User: The target is a Chloroflexota protein containing a signal transduction histidine kinase dimerisation/phosphoacceptor domain: MTDKLMRCATHILDSASNLLHNADDAILTPPQLKSICALHDVAERLMQECEQLQADPLPDAILRVEHRLRNTLTSLRGYSKFLASERMGPLSREQHLDLLRIEDGITDFIIALDKEMVKAAPGATAVA

The starting binder is a nanobody, numbered sequentially rather than by an antibody scheme: EVQLLESGGGLVQPGGSLRLSCAASGRTSNIAVMAWFRQAPGKERELVSEIFSDGRTRYADSVKGRFTISRDNSKNTLYLQMNSLKPEDTAVYYCNAERIGLRGDSDYWGQGTLVTVSS

Where is the site?

Model: It is mostly helical, including target R7, H11, R93, H96, L97, L100, R101, D104 and D108, with E86 and L91 in a loop. All structures and outcomes here come from computation, not from measurement.

User: Each round builds on the best design so far, the template. What does F52Y do?

Model: Predicted affinity is lower, so F52 stays. The substitution adds a hydroxyl to an aromatic ring in CDR2. Neither the starting design nor this variant is placed reliably on the target, so contacts cannot explain the result.

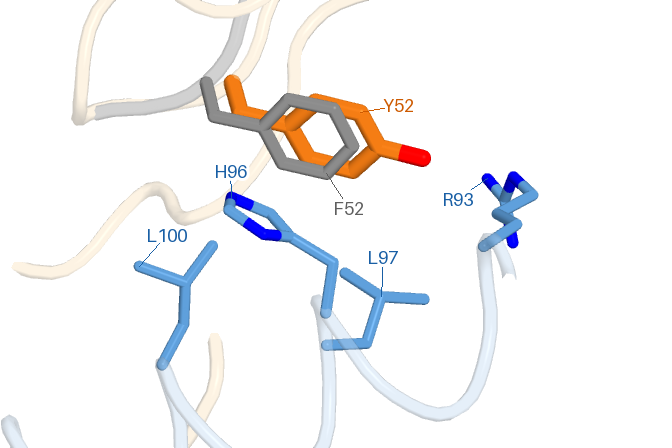
Binder F52Y is shown with target R93, H96, L97 and L100, with the old side chain gray, the new one orange and the target's residues blue. In every panel, a dashed line is a polar contact in that particular model; some don't hold up in repeat predictions, and the text doesn't count them.

User: What about D54E with R58Q?

Model: The pair is predicted to diminish binding and is dropped. It lengthens an acid and removes a positive charge in CDR2, but there is still no dependable pose to interpret.

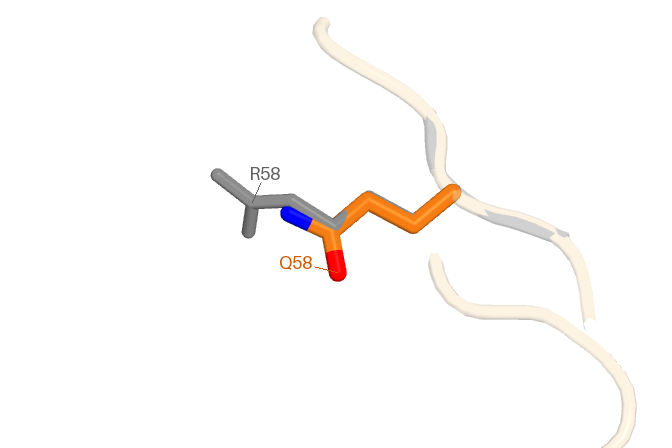
Binder R58Q is shown with the old binder laid onto the new pose and no target residue close enough to draw.

User: And A32F, D54I and D105Y together?

Model: Predicted affinity is lower, and the template is unchanged. Each CDR gains a more hydrophobic side chain, and two acids disappear. With the placement uncertain, the cause remains open.

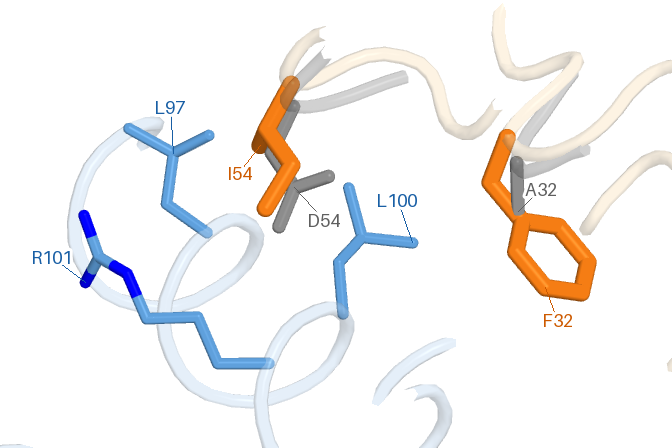
Binder D54I and A32F appear with target L97, L100 and R101, with the old binder laid onto the new pose.

User: How does V33A fare?

Model: It is predicted to diminish binding, so V33 remains. Alanine offers less nonpolar surface in CDR1, though no trustworthy pose links that to a particular contact.

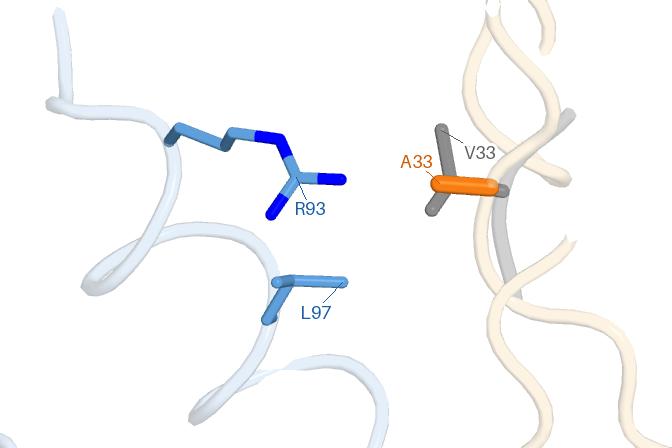
Binder V33A is shown with target R93 and L97.

User: What happens with N30R, R56V and D105E?

Model: Predicted affinity is far higher, and this becomes the template. The binder now adopts a well-defined pose. In CDR1, R30 forms salt bridges with target D104 and D108. In CDR2, V56 rests against target H96, and in CDR3, E105 forms a salt bridge with target R101.

Long, oppositely charged side chains plausibly suit these charged patches, while a compact valine may fit beside the histidine better than arginine does. The substitutions arrive together, so none earns the credit alone.

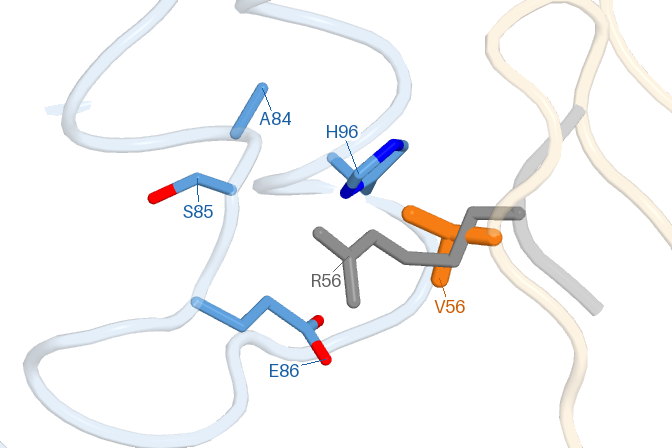
Binder R56V is shown with target A84, S85, E86 and H96.

User: What does F52L do?

Model: It is predicted to diminish binding sharply and is discarded. The template's F52 lies against target R93, H96, L97 and L100, whereas the leucine variant cannot be placed with confidence. Leucine is also hydrophobic, so the ring's size and shape probably matter. The earlier loss with tyrosine, though on a different template, suggests that not just any aromatic will do.

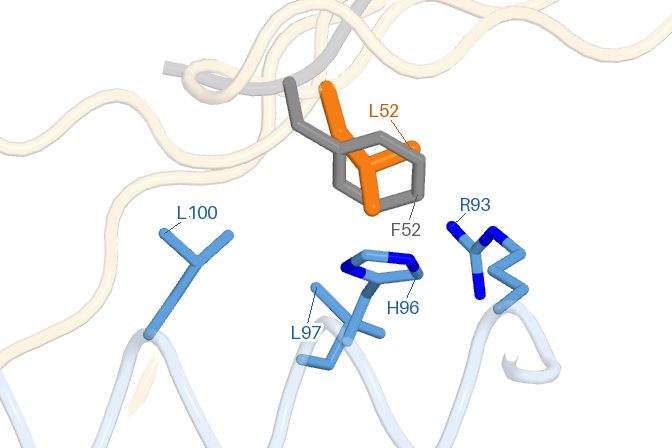
Binder F52L appears with target R93, H96, L97 and L100.

User: And E98P?

Model: Predicted affinity is much lower, so the template stands. E98 in CDR3 makes salt bridges with target R93 and R101, and with proline the pose becomes uncertain. Proline removes the charge, but it also restricts the backbone and lacks an amide hydrogen, which may distort the base of the loop.

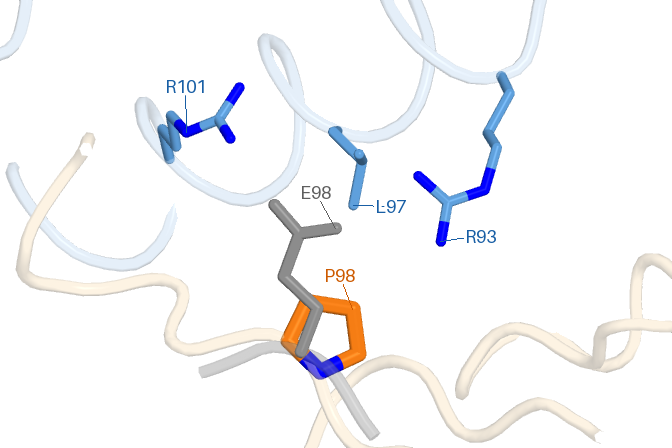
Binder E98P is shown with target R93, L97 and R101.

User: What about R58H, E98H and S106G?

Model: Predicted affinity is about the same, and the template is retained. Binder R58 has a salt bridge with target E86 and a hydrogen bond to the backbone of target L91, while H58 hydrogen-bonds to E86. Binder H98 gives up the glutamate's salt bridges and leans on target L97. CDR3 position 106 makes no lasting contact either way.

Elsewhere, binder I100 gains packing against target D104, and binder D54 loses its packing against target H96. Gains and losses may simply cancel.

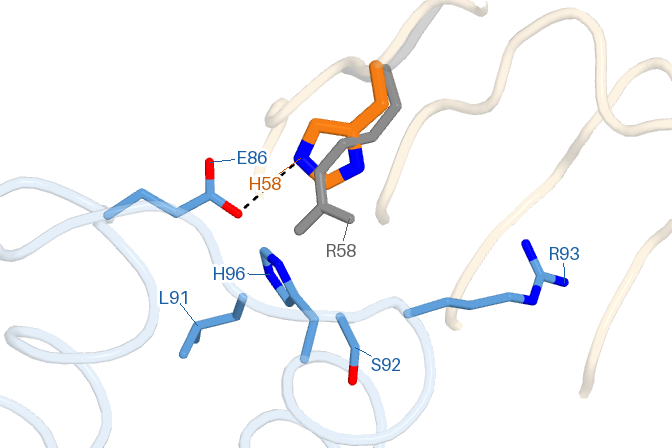
Binder R58H is shown with target E86, L91, S92, R93 and H96.

User: How do R30G and D54M fare?

Model: Together they are predicted to diminish binding greatly, and neither is kept. Glycine removes the side chain that pairs with target D104 and D108. Methionine replaces an aspartate that hydrogen-bonds to target H96 and sits against H96 and L100. No reliable pose remains, and either substitution could be responsible.

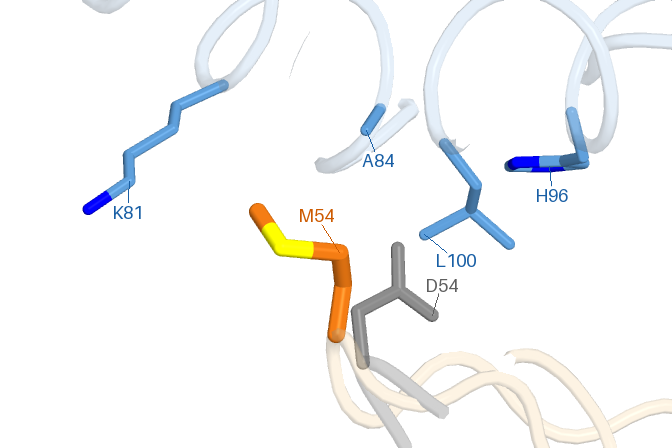
Binder D54M appears with target K81, A84, H96 and L100.

User: What happens with R58H and R103G?

Model: This pair is predicted to boost binding and joins the template. Binder H58 trades arginine's salt bridge and backbone hydrogen bond for a hydrogen bond and close packing with target E86. Binder V56 now also meets E86, and binder N96 hydrogen-bonds to target R93.

CDR3 position 103 has no persistent contact before or after. Glycine might help indirectly, by freeing the loop or removing positive charge near an arginine-rich site, but its effect is not isolated.

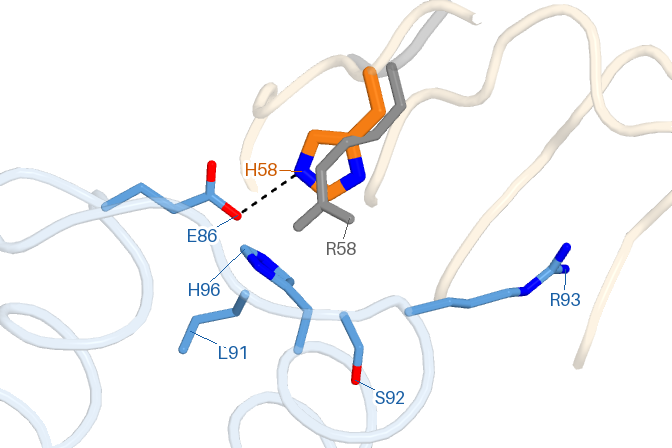
Binder R58H appears with target E86, L91, S92, R93 and H96.

User: And I100F?

Model: Predicted affinity is far lower, so isoleucine stays. Binder I100 in CDR3 nestles against target L100 and R101. Phenylalanine keeps those contacts and reaches target L97, but binder L102 loses its contact with target H11. The larger ring may displace the neighbouring stretch of loop, so an added local contact need not help the whole interface.

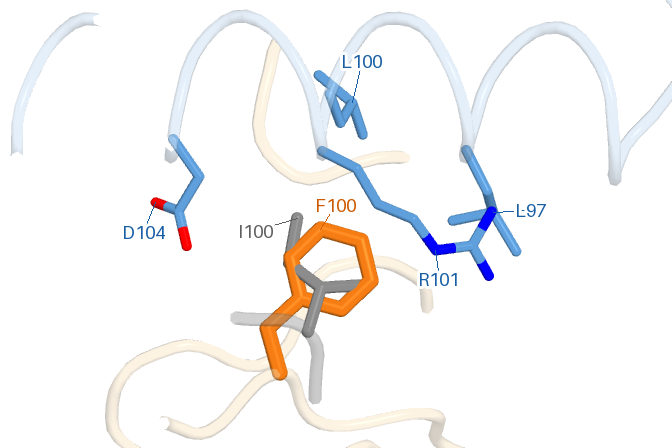
Binder I100F is shown with target L97, L100, R101 and D104.

User: What about A32G, F52L and L102I?

Model: The set is predicted to diminish binding severely and is dropped. In the template, A32 grazes target L97 and L100, F52 covers the patch around them, and L102 lies against target C8 and H11. The variant has no dependable placement. F52L alone is already costly on an earlier template and could account for this, so little follows about the other two.

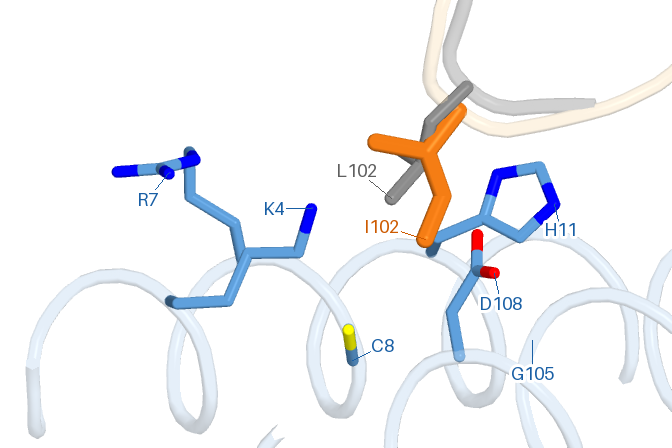
Binder L102I is shown with target K4, R7, C8, H11, G105 and D108.

User: How do V33L and L102K fare?

Model: Predicted affinity is much lower, leaving the template as it is. Binder V33 contacts target R93 and L97, and binder L102 contacts target C8 and H11, but the variant's pose is unresolved. Leucine might crowd position 33, where the smaller alanine also loses. Lysine might instead be repelled by target K4 and R7. This round cannot separate those possibilities.

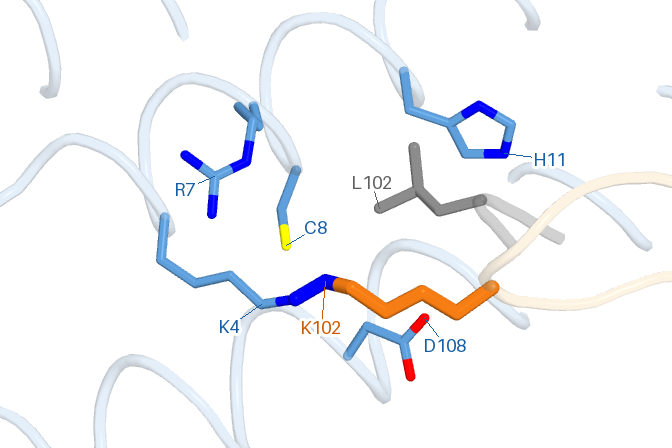
Binder L102K appears with target K4, R7, C8, H11 and D108.

User: And E50Y with S53V?

Model: These CDR2 substitutions are predicted to diminish binding greatly, and both are set aside. Binder E50 forms a salt bridge with target R93, while binder S53 only brushes target L100. Swapping the acid for a bulky neutral ring is a plausible cause, but the variant lacks a credible pose and valine may contribute.

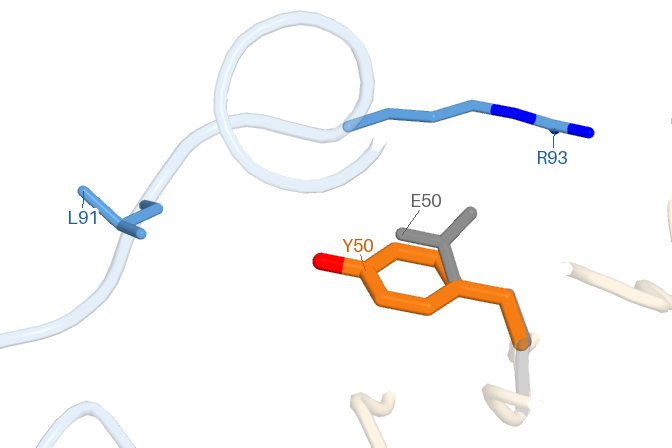
Binder E50Y is shown with target L91 and R93, with the variant laid onto the earlier design's pose.

User: What does E98H do alone?

Model: Predicted affinity is higher, and H98 enters the template. Here binder E98 has a salt bridge with target R101 but also sits near the like-charged target E94. Histidine instead packs against target L97, while binder I100 gains contact with target D104 and binder L102 with target R7.

Relief of repulsion and better packing probably outweigh the lost salt bridge. This also suggests that proline's earlier cost reflects its shape or backbone constraints more than the missing charge.

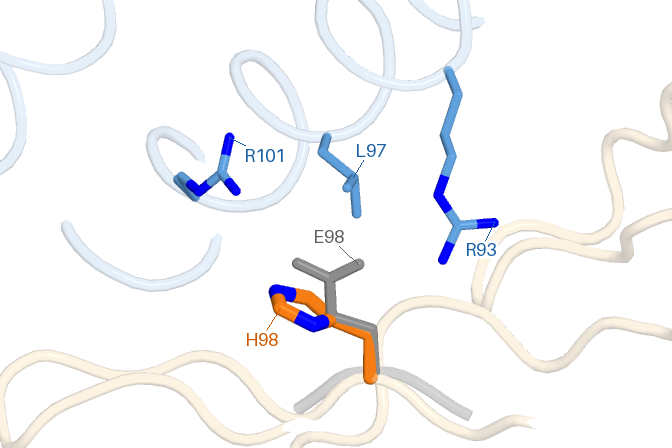
Binder E98H is shown with target R93, L97 and R101.

User: What about A35I and D54N?

Model: They are predicted to diminish binding and are not carried forward. CDR1 position 35 only skims target R93 with either side chain. Binder N54 still meets target L100 but loses aspartate's hydrogen bond and packing with target H96. Binder V33 and F52 also lose contact with target L97, as does binder L102 with target R7. The neutral amide may be a poorer partner for the histidine, or isoleucine may shift its neighbours.

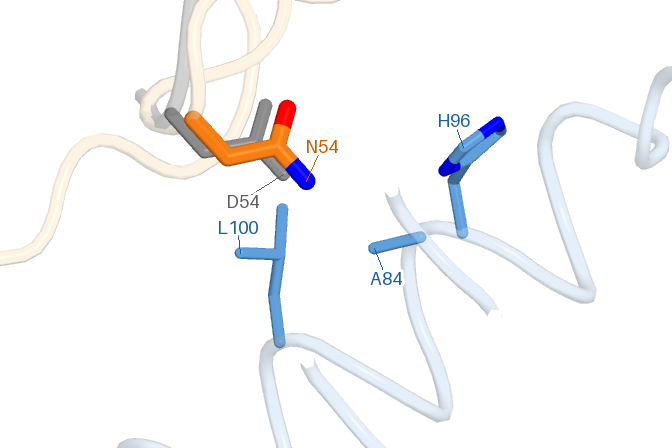
Binder D54N appears with target A84, H96 and L100.

User: Which design is best overall?

Model: It carries N30R, R56V, R58H, E98H, R103G and D105E. Its modelled interface is confident, and its predicted affinity is far higher than the starting design's.

Its sequence is: EVQLLESGGGLVQPGGSLRLSCAASGRTSRIAVMAWFRQAPGKERELVSEIFSDGVTHYADSVKGRFTISRDNSKNTLYLQMNSLKPEDTAVYYCNAHRIGLGGESDYWGQGTLVTVSS

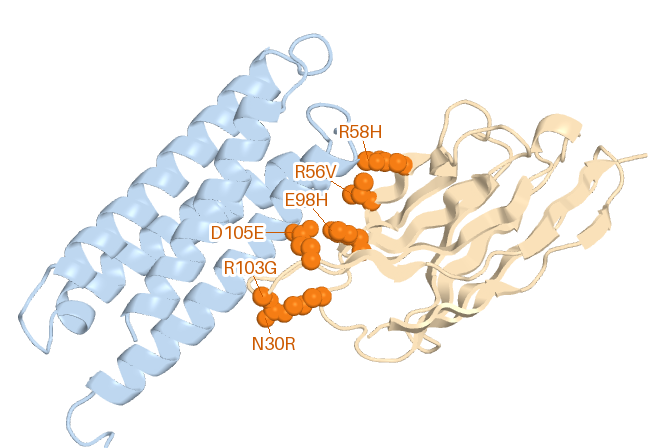
The final complex shows the target in pale blue and the binder in pale orange, with side chains that differ from the start as orange spheres.

User: What does this target want from a binder?

Model: The predictions favor a closely fitted hydrophobic centre, with binder F52, V33 and I100 covering the patch around target L97 and L100, and histidine rather than glutamate at binder position 98. Around it they favor complementary charges: binder R30 for target D104 and D108, binder E50 for target R93, and binder E105 for target R101. Binder D54 and H58 supply hydrogen bonds to target H96 and E86 respectively, with the compact binder V56 touching both. Binder L102 extends the packing to target R7 and H11.

The clearest things to avoid in the binder are leucine or tyrosine at 52, alanine at 33, proline at 98 and phenylalanine at 100. Replacing R30, E50, D54 or L102 also accompanies lower predicted affinity, though that evidence comes only from combined substitutions.